The starting design is a 114-residue nanobody aimed at an NYN domain-containing protein from the Microgenomates group. Nothing here is measured: the structures are computed, and each outcome comes from comparing predicted interfaces.

Target: MSSSQSPTTYLFVDGSNLYGSQYELFGPDKFLVFSRYVQELELALKTTFVKIYFYASYSPTPSRPTDKQKRYLRNEQYFYRSVIDTPRTIFFKGYRSLTSGKEKEVDVALAADIVDFAHRRKFSHMVLHSGDADFMAALEKVRKLKLPVSVVCMENNVMYRSIIHYPTTIITLDEHKLKINSRGIKNRPIIHSTESTTFIFFI

Starting nanobody: QVQLVESGGGLVQAGGSLRLSCAASGSISSNAVWGWYRQAPGKQRELVAAIYGNGDTNYADSVKGRFTLSRDNAKNTVYLQMNSLKPEDTAVYYCNVVDDDQYWGQGTQVTVSS

Structure prediction before any mutation:
């Protein structure tokens, strides 16, 4: 896409994938500050996102939650609050039922928006944060429109198909840095010949 | 409605300095991201430097230590101080503001002769 002199980059975030991945790495006592994640990703990709679309469900609250459930729910609330507080961000909120455990409407909304916005030429470049291969069909439709697609995955949740077909940024986390607040976050070197990028995330 | 006016481009010898300015007319929120992009012939426009609402700055690796981005909120203006210029820095430089929408300046040519 070289005809545009005014790049327009959109970020689409599979919020459940990002939250689940970061909770596994940092939880239960720490969470990713979303605005800092955005800034680090913009630096790595050398662009500024014009719009950020975040898709996630709030977990249902049991009537008698265990201590583990309380920590998960509180960490989720802190993280989603940081998303809401991030400029340029539109949060598509869904809710999971206690019986289903998984919310399908959110994933469909994400995939549908990607394809709809691509056909409407809302962006000249899109970035998807997800390690879920379920979105590959939507990405392929964007690719067929000759719009550049980049993928971002957390290191603990890598989408194999994206490695083959798309420029992929892998967010690598150093557990030793989980104690540093967001103002002390620094990239960690990745000693490989890949296009991987190390991010450090803090509260 | 926001309009961006760049100034300060020109021809300079390698090792020299230039200072680009970008003044905005109209209302820009305190959360807006101000930045400079550049586009060399036959290349894609790329981010050079950005300054965020909280004061954080980001620089492309190729300009770190040589370029400094600053903001004067009272004048609704950002500055890009470009030191130790190289022929590789030759490009059209565009001011960019991302707020509720995206705004671009017309661009200013920077040419660095060897």
């Amino acid at each position: 896409m070289s005809s545009s002199q005014s790049p327009t980059t959109y970020l689409f975030v599979d919020g459940s994938n990002l939250y689940g991945s970061q909770y596994e790495l940092f939880g239960p006592d720490k969470f990713l500050v979303f605005s800092r994640y955005v800034q680090e990703l913009e630096l790595a990709l050398k662009t500024t996102f014009v719009k950020i679309y975040f898709y996630a469900s709030y977990s249902p609250t049991p009537s008698r939650p265990t201590d583990k459930q309380k920590r998960y729910l509180r960490n989720e609330q802190y993280f989603y609050r940081s998303v809401i507080d991030t400029p340029r961000t539109i949060f598509f909120k869904g809710y999971r039922s206690l019986t289903s455990g998984k919310e399908k409407e959110v994933d469909v909304a994400l995939a549908a928006d990607i394809v709809d916005f691509a056909h409407r030429r809302k962006f000249s470049h899109m970035v998807l944060h997800s390690g879920d291969a379920d979105f590959m069909a939507a990405l392929e439709k964007v690719r067929k429109l000759k719009l550049p697609v980049s993928v971002v995955c957390m290191e603990n949740n890598v989408m194999y198909r994206s490695i083959i077909h798309y420029p992929t940024t892998i967010i690598t986390l150093d557990e030793h840095k989980l104690k540093i607040n967001s103002r002390g976050i620094k990239n960690r070197p990745i000693i490989h010949s890949t296009e991987s990028t190390t991010f450090i995330f803090f509260i | 409605q926001v309009q961006l006016v760049e100034s300060g481009g020109g021809l300079v010898q390698a090792g020299g300095s230039l200072r680009l300015s970008c003044a905005a007319s109209g209302s820009i929120s305190s959360n807006a991201v101000w930045g400079w992009y550049r586009q060399a012939p036959g290349k894609q426009r790329e981010l050079v430097a950005a300054i965020y609402g909280n004061g954080d700055t980001n620089y492309a690796d190729s300009v770190k230590g040589r370029f400094t981005l600053s903001r004067d909120n009272a004048k609704n203006t950002v500055y890009l101080q470009m030191n130790s210029l190289k022929p590789e820095d030759t490009a059209v430089y565009y001011c960019n503001v991302v707020d509720d929408d995206q705004y671009w300046g017309q661009g200013t040519q920077v040419t660095v002769s060897s």

Numbering runs sequentially along each chain, without an antibody scheme, and all edits are in the nanobody.

The nanobody uses both its loops and its framework. In CDR2, Tyr52, Asp56 and Asn58 meet a helical surface carrying target Arg36, Gln39, Glu42 and Leu43. Framework Tyr37 and Leu47 hydrogen-bond to a target loop at Thr48 and Lys46. CDR3 reaches target Val50, Lys51 and the N-terminal stretch around Pro7, while CDR1 touches target Pro87 and Thr48. This design is the first baseline, and any variant that beats the baseline replaces it.

## Asn54Asp

Is Asn54Asp likely to make the nanobody stickier toward the target?

Result: No, likely far less sticky.

Asn54 in CDR2 only grazes target Gln39, yet with aspartate there the nanobody cannot be placed reliably. So faint a contact does not explain the drop. One possibility is that a new negative charge beside the nanobody's Asp56 unsettles the loop.

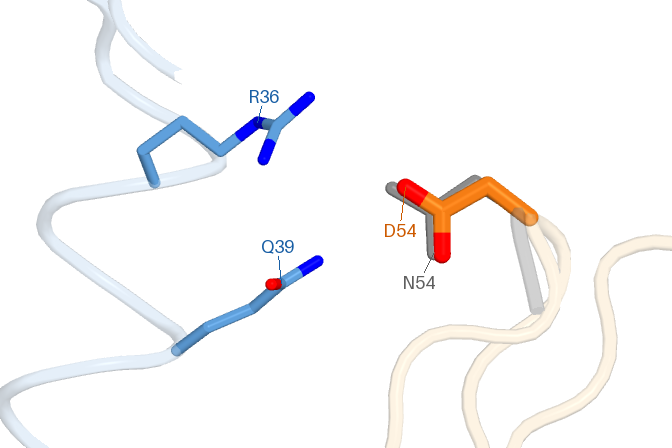
Asn54Asp overlaid on the baseline pose near target Arg36 and Gln39, with the old side chain gray, the new one orange and target residues blue. The close-ups each come from a single predicted structure, whose polar contacts are dashed; the text counts only contacts that most of the models share.

## Asp56Asn/Tyr59Val

What consequence does Asp56Asn/Tyr59Val have for predicted binding?

Result: Essentially none, so the baseline stays.

Asparagine keeps the shape of Asp56 but drops its charge, and a salt bridge with target Arg36 fades to light contact with Arg36 and Gln39. Position 59, also in CDR2, skims target Leu43 as either tyrosine or valine. The salt bridge appears dispensable.

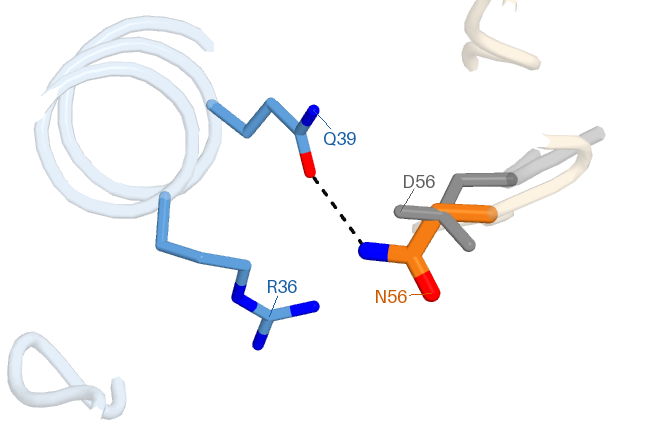
Asp56Asn beside target Arg36 and Gln39.

## Tyr52Leu

What is the predicted effect of Tyr52Leu on binding?

Result: Decline, and a large one.

Tyr52 rests against target Gln39 and hydrogen-bonds to target Glu42. Leucine is hydrophobic but has neither the flat ring nor the hydroxyl, and the variant has no dependable docking position. Greasiness alone seems insufficient here.

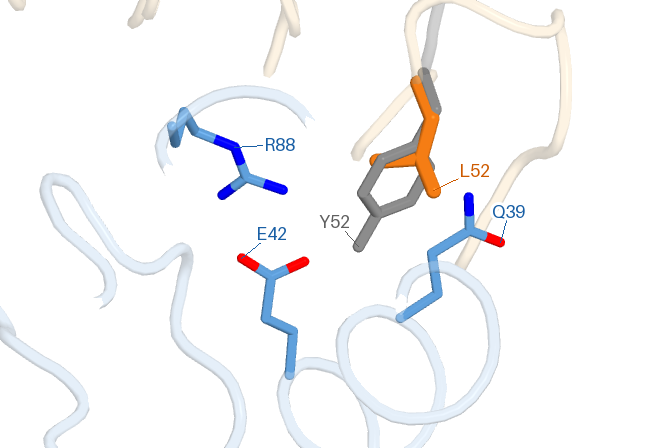
Tyr52Leu overlaid on the baseline pose, with target Gln39, Glu42 and Arg88.

## Val33Ser/Asp56Gln

Is Val33Ser/Asp56Gln likely to make the nanobody stickier?

Result: No, likely much less sticky.

Val33 in CDR1 lies against target Thr48, whereas the smaller, polar serine just brushes target Arg88. Gln56 trades the salt bridge with target Arg36 for a hydrogen bond to Gln39. Lost nonpolar packing could be the cost, but the two edits cannot be separated.

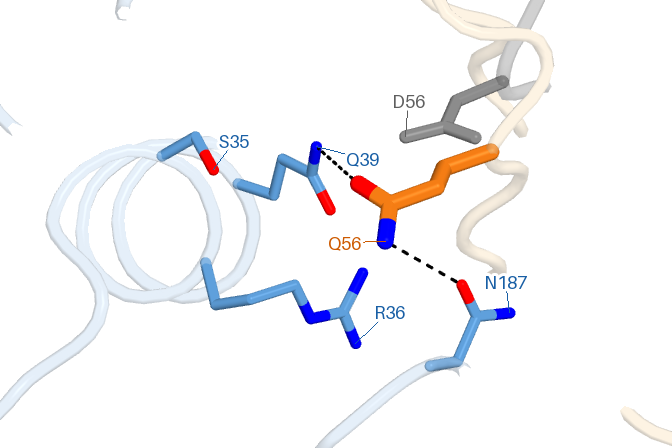
Asp56Gln among target Ser35, Arg36, Gln39 and Asn187.

## Ser29Thr/Asp100Glu

What does Ser29Thr/Asp100Glu do to binding?

Result: Binding is predicted to become stronger, and both edits join the baseline.

Position 29 in CDR1 has no lasting target contact before or after. In CDR3, the backbone of Asp100 hydrogen-bonds to target Lys51, which the longer Glu100 only grazes. Meanwhile target Thr48 changes partners, leaving the nanobody's Val33 and Val98 for its Leu47. A subtle reseating may help, but the contacts do not clearly explain the gain, and neither edit can claim it alone.

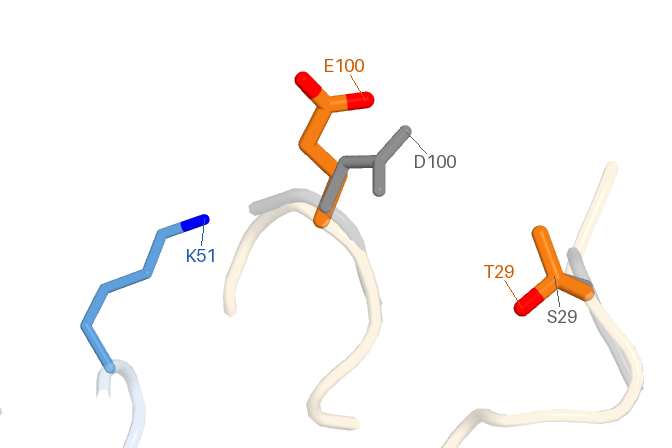
Asp100Glu and Ser29Thr, shown with target Lys51.

## Asn58Phe

What verdict describes the expected effect of Asn58Phe on binding?

Result: Decline, a steep one.

Asn58 hydrogen-bonds to the backbone of target Gln39, so it sits close against the helix. With phenylalanine, no convincing complex emerges. Nearby target Leu43 might seem a good partner for a ring, but there is probably too little room.

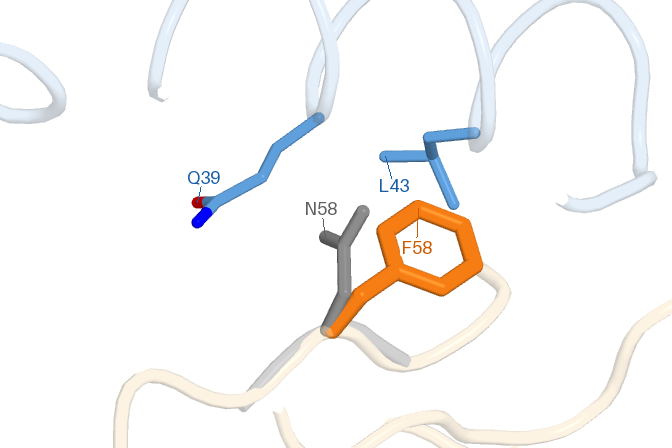
Asn58Phe overlaid on the baseline pose near target Gln39 and Leu43.

## Asn96Asp

Is Asn96Asp likely to give a stickier nanobody?

Result: No, likely a far less sticky one.

Asn96, at the base of CDR3, lightly touches target Thr48. Aspartate is nearly the same size, yet the placement becomes uncertain. It cannot donate a side-chain hydrogen bond, and its charge may be costly to bury beside the target loop.

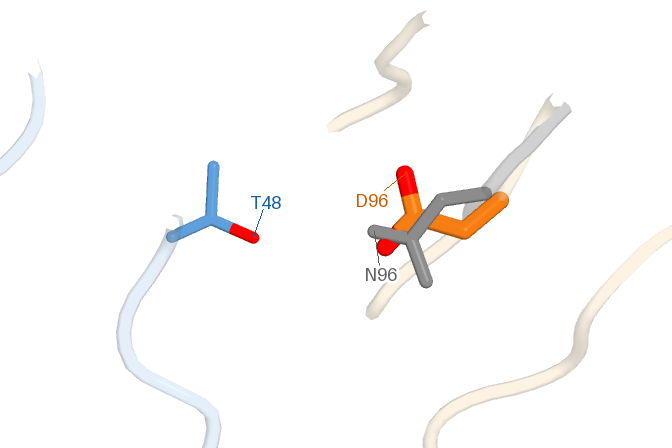
Asn96Asp overlaid on the baseline pose next to target Thr48.

## Tyr52Lys/Tyr59Asn

What consequence does Tyr52Lys/Tyr59Asn have for binding?

Result: Binding is predicted to become much weaker.

Lysine could in principle pair with target Glu42, but it gives up the ring that lies against target Gln39. Asn59 replaces a tyrosine with only marginal contact to target Leu43. No reliable pose remains. Position 52 is the likelier cause, given the leucine result, though this pair does not isolate it.

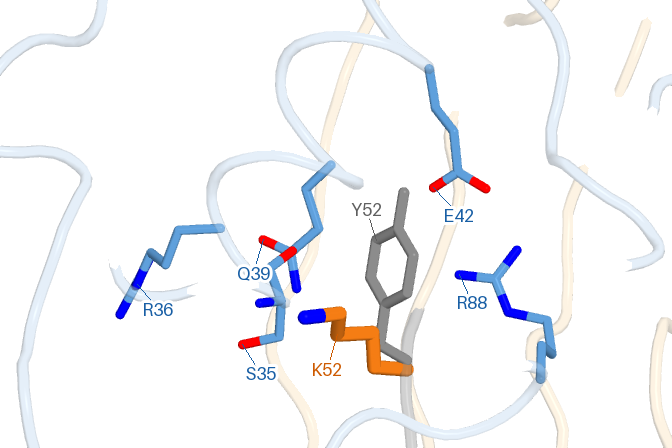
Tyr52Lys overlaid on the baseline pose, with target Arg36, Gln39, Glu42 and Arg88.

## Tyr52Ser/Asp56Thr

How is Tyr52Ser/Asp56Thr predicted to affect binding?

Result: Decline, by a wide margin.

In the baseline, Tyr52 and Asp56 together engage target Arg36, Gln39 and Glu42. The variant docks differently, with Ser52 skimming target Glu155 and Tyr160, and Thr56 skimming Tyr160. These short side chains seem unable to hold CDR2 on the helix.

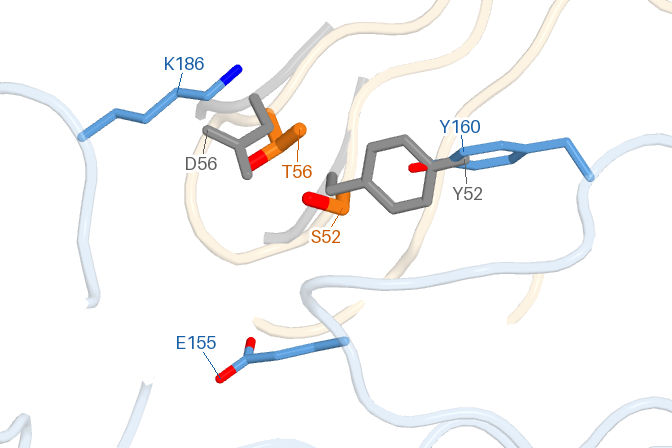
Tyr52Ser/Asp56Thr with the baseline nanobody laid onto the variant's pose, near target Glu155, Tyr160 and Lys186.

## Asn58Gly

Is Asn58Gly likely to make the nanobody stickier?

Result: Yes, likely stickier, and Gly58 is carried forward.

Removing the side chain sacrifices the hydrogen bond to the backbone of target Gln39 and leaves only a light touch on target Leu43. Space appears to be worth more than that bond. Glycine may let CDR2 settle more comfortably against the helix, which would also fit the result with bulky phenylalanine.

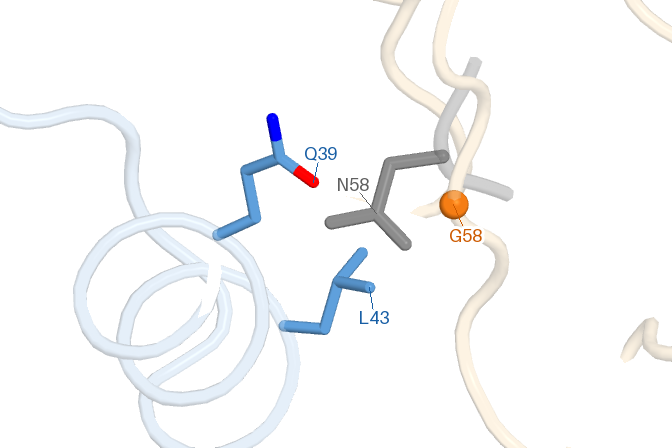
Asn58Gly beside target Gln39 and Leu43.

## Asp56Phe

What does Asp56Phe mean for binding?

Result: Predicted binding is about unchanged, and Asp56 stays.

In this baseline, Asp56 leans on target Gln39 and hydrogen-bonds to it. Phenylalanine instead spreads across target Arg36, Gln39 and Leu43. Elsewhere, the nanobody's Leu47 loses contact with target Glu42, and its Lys64 approaches the like-charged target Arg188. Gains and losses may cancel, but position 56 evidently has room for a ring.

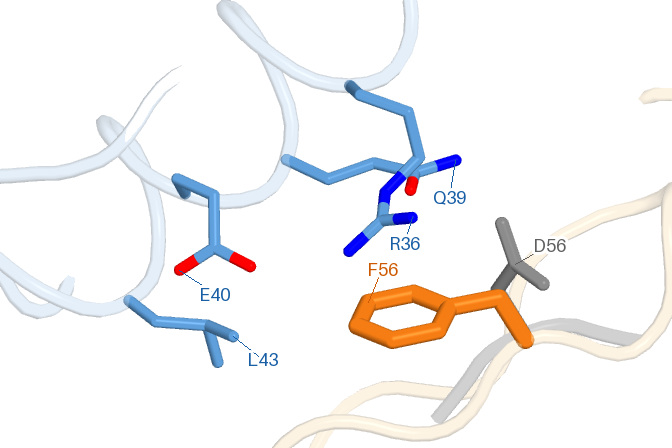
Asp56Phe among target Arg36, Gln39, Glu40 and Leu43.

## Tyr52Gln/Asp56Asn

Which word sums up the predicted effect of Tyr52Gln/Asp56Asn on binding?

Result: Decline, a severe one.

Both amides can form hydrogen bonds, as Tyr52 does with target Glu42 and Asp56 with target Gln39, yet the variant finds no trustworthy position. Asn56 was tolerated in an earlier pair, so suspicion falls on losing the ring at 52.

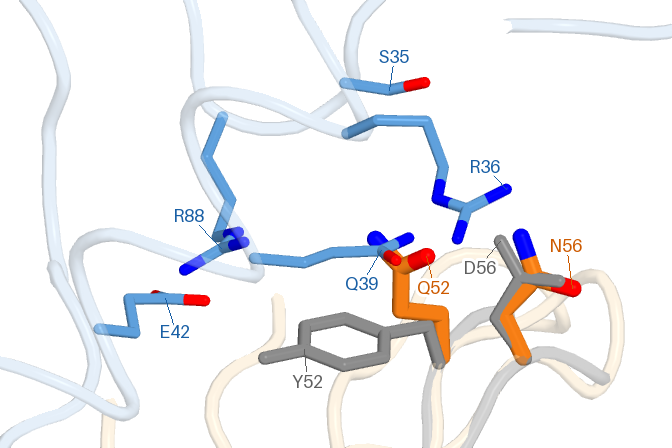
Tyr52Gln/Asp56Asn overlaid on the baseline pose, with target Arg36, Gln39 and Glu42.

## Asn54Asp/Asp56Ser

Is Asn54Asp/Asp56Ser likely to make the nanobody stickier?

Result: No, likely about the same, so neither edit is kept.

Asp54 grazes target Gln39 just as asparagine does, and Ser56 keeps a hydrogen bond to Gln39 with less packing. Asn54Asp alone was very costly in the starting design. Here the negative charge moves along the loop instead of doubling, which may explain the tolerance, although the baseline has also changed.

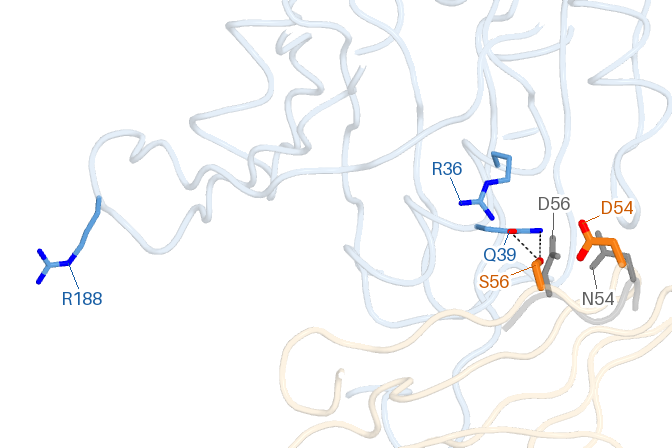
Asp56Ser and Asn54Asp, with target Arg36, Gln39 and Arg188.

## Tyr52Phe/Val98Ile

What consequence does Tyr52Phe/Val98Ile have for binding?

Result: Little or none is predicted, and the baseline stands.

Phe52 still rests against target Gln39 but has no hydroxyl for target Glu42. In CDR3, the larger Ile98 keeps valine's contacts with target Val50 and Arg88 and adds Thr48. The nanobody's Leu47 loses target Glu42, and its Asp56 loses Gln39. The ring at 52 seems to matter more than the hydroxyl, though isoleucine could be offsetting a loss.

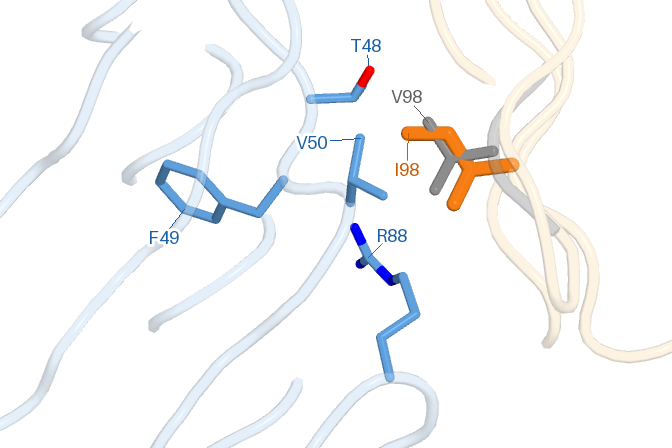
Val98Ile among target Thr48, Phe49, Val50 and Arg88.

## Gly58Leu

What is Gly58Leu expected to do to binding?

Result: Decline.

Where glycine hardly reaches target Leu43, leucine presses against both Leu43 and Gln39. New hydrogen bonds link the nanobody's Tyr37 to target Thr47 and its Glu100 backbone to target Lys51. However, its Leu47 and Asp56 lose their packing against target Glu42 and Gln39, respectively. Filling this space probably displaces better-fitting neighbors.

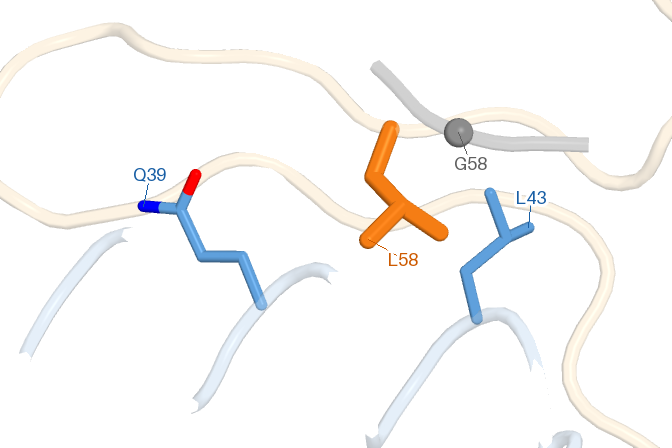
Gly58Leu against target Gln39 and Leu43.

## Gly53Ser/Gly58Phe

Is Gly53Ser/Gly58Phe likely to make the nanobody stickier?

Result: No, likely far less sticky.

Position 53 in CDR2 makes no sustained target contact as either residue. Phe58 sits against target Leu43, but the whole nanobody shifts. Its Val33 leaves target Arg88, and its Tyr37 loses both contact with target Thr47 and a hydrogen bond to the Thr48 backbone. This fits crowding at 58, though Ser53 may also strain the loop.

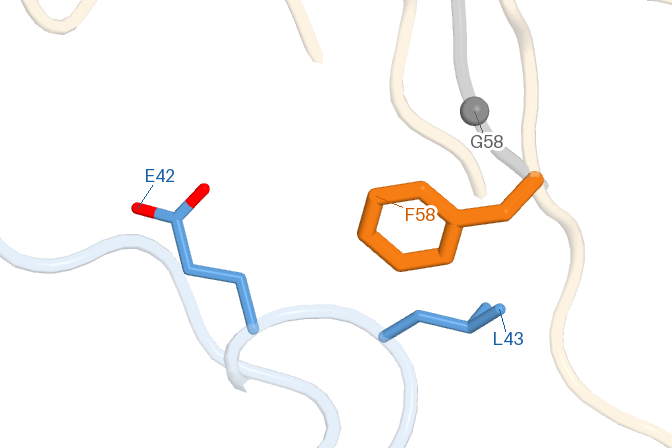
Gly58Phe beside target Glu42 and Leu43.

## Asp56Asn

What does Asp56Asn on its own do to binding?

Result: Predicted binding barely changes, and Asp56 remains.

Asparagine preserves the hydrogen bond to target Gln39, with less packing against it. The charge at 56 therefore looks unnecessary. Because this edit is harmless on the same baseline, it also points to Tyr52Gln as the damaging half of Tyr52Gln/Asp56Asn.

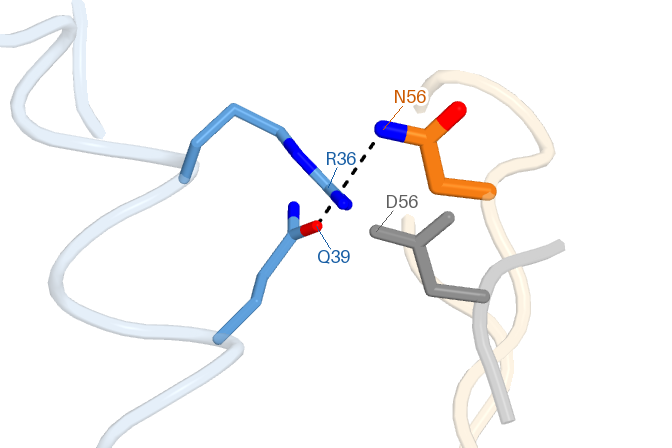
Asp56Asn next to target Arg36 and Gln39.

## Tyr52His/Gln102Lys

What is the predicted binding consequence of Tyr52His/Gln102Lys?

Result: Decline, and a large one.

Histidine offers target Gln39 and Glu42 a smaller, more polar ring than tyrosine. In CDR3, Gln102 hydrogen-bonds to target Thr8 and the Pro7 backbone while lying against Val50, an arrangement a positively charged lysine may struggle to copy. The variant cannot be docked with confidence, and either edit could be responsible.

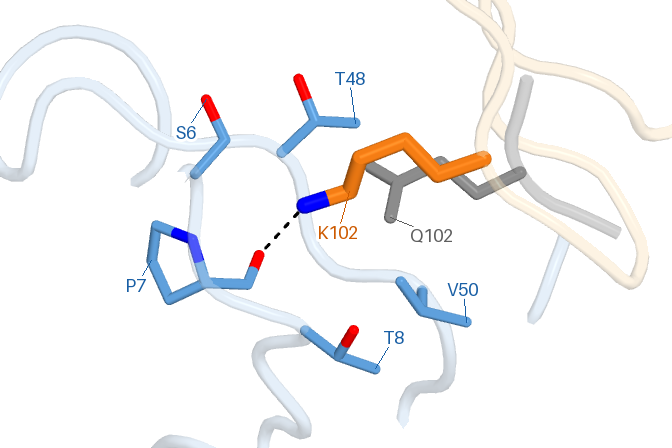
Gln102Lys overlaid on the baseline pose, with target Ser6, Pro7, Thr8, Thr48 and Val50.

## The final design

The best design overall carries Ser29Thr/Asn58Gly/Asp100Glu. It is predicted to bind far better than the start, with a confidently modelled interface.

Final nanobody: QVQLVESGGGLVQAGGSLRLSCAASGSITSNAVWGWYRQAPGKQRELVAAIYGNGDTGYADSVKGRFTLSRDNAKNTVYLQMNSLKPEDTAVYYCNVVDEDQYWGQGTQVTVSS

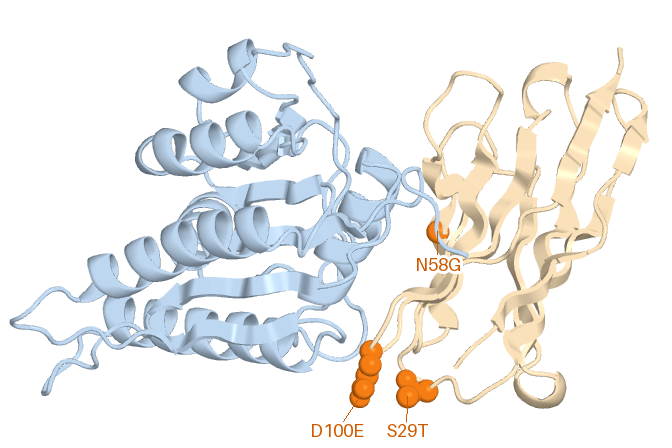
The final complex, with the target pale blue, the nanobody pale orange and the side chains that differ from the start as orange spheres.

## What this target wants

At the target helix, the predictions favor a six-membered aromatic ring at nanobody position 52 against Gln39, and glycine at 58. Position 56 is permissive: asparagine is tolerated, as are phenylalanine and, alongside Asp54, serine. Thr29 and Glu100 are favored as a pair, for unclear reasons.

The modelled interface also relies on the framework, which these edits leave untouched. The nanobody's Tyr37 and Leu47 grip the target loop from Lys46 to Thr48, its Glu46 forms a salt bridge with target Lys46, and its Arg45 and Trp104 meet the target's N-terminal stretch. In CDR3, the predictions favor keeping neutral Asn96, which now hydrogen-bonds to target Thr48, a branched hydrophobic residue at 98 against target Val50 and Arg88, and probably Gln102. Val33 in CDR1, also against target Arg88, is likely worth preserving.

The predictions argue against non-aromatic residues at 52, bulk at 58, a negative charge at 96, and perhaps aspartates at both 54 and 56. Around the target helix, they reward leaving room more than adding contacts.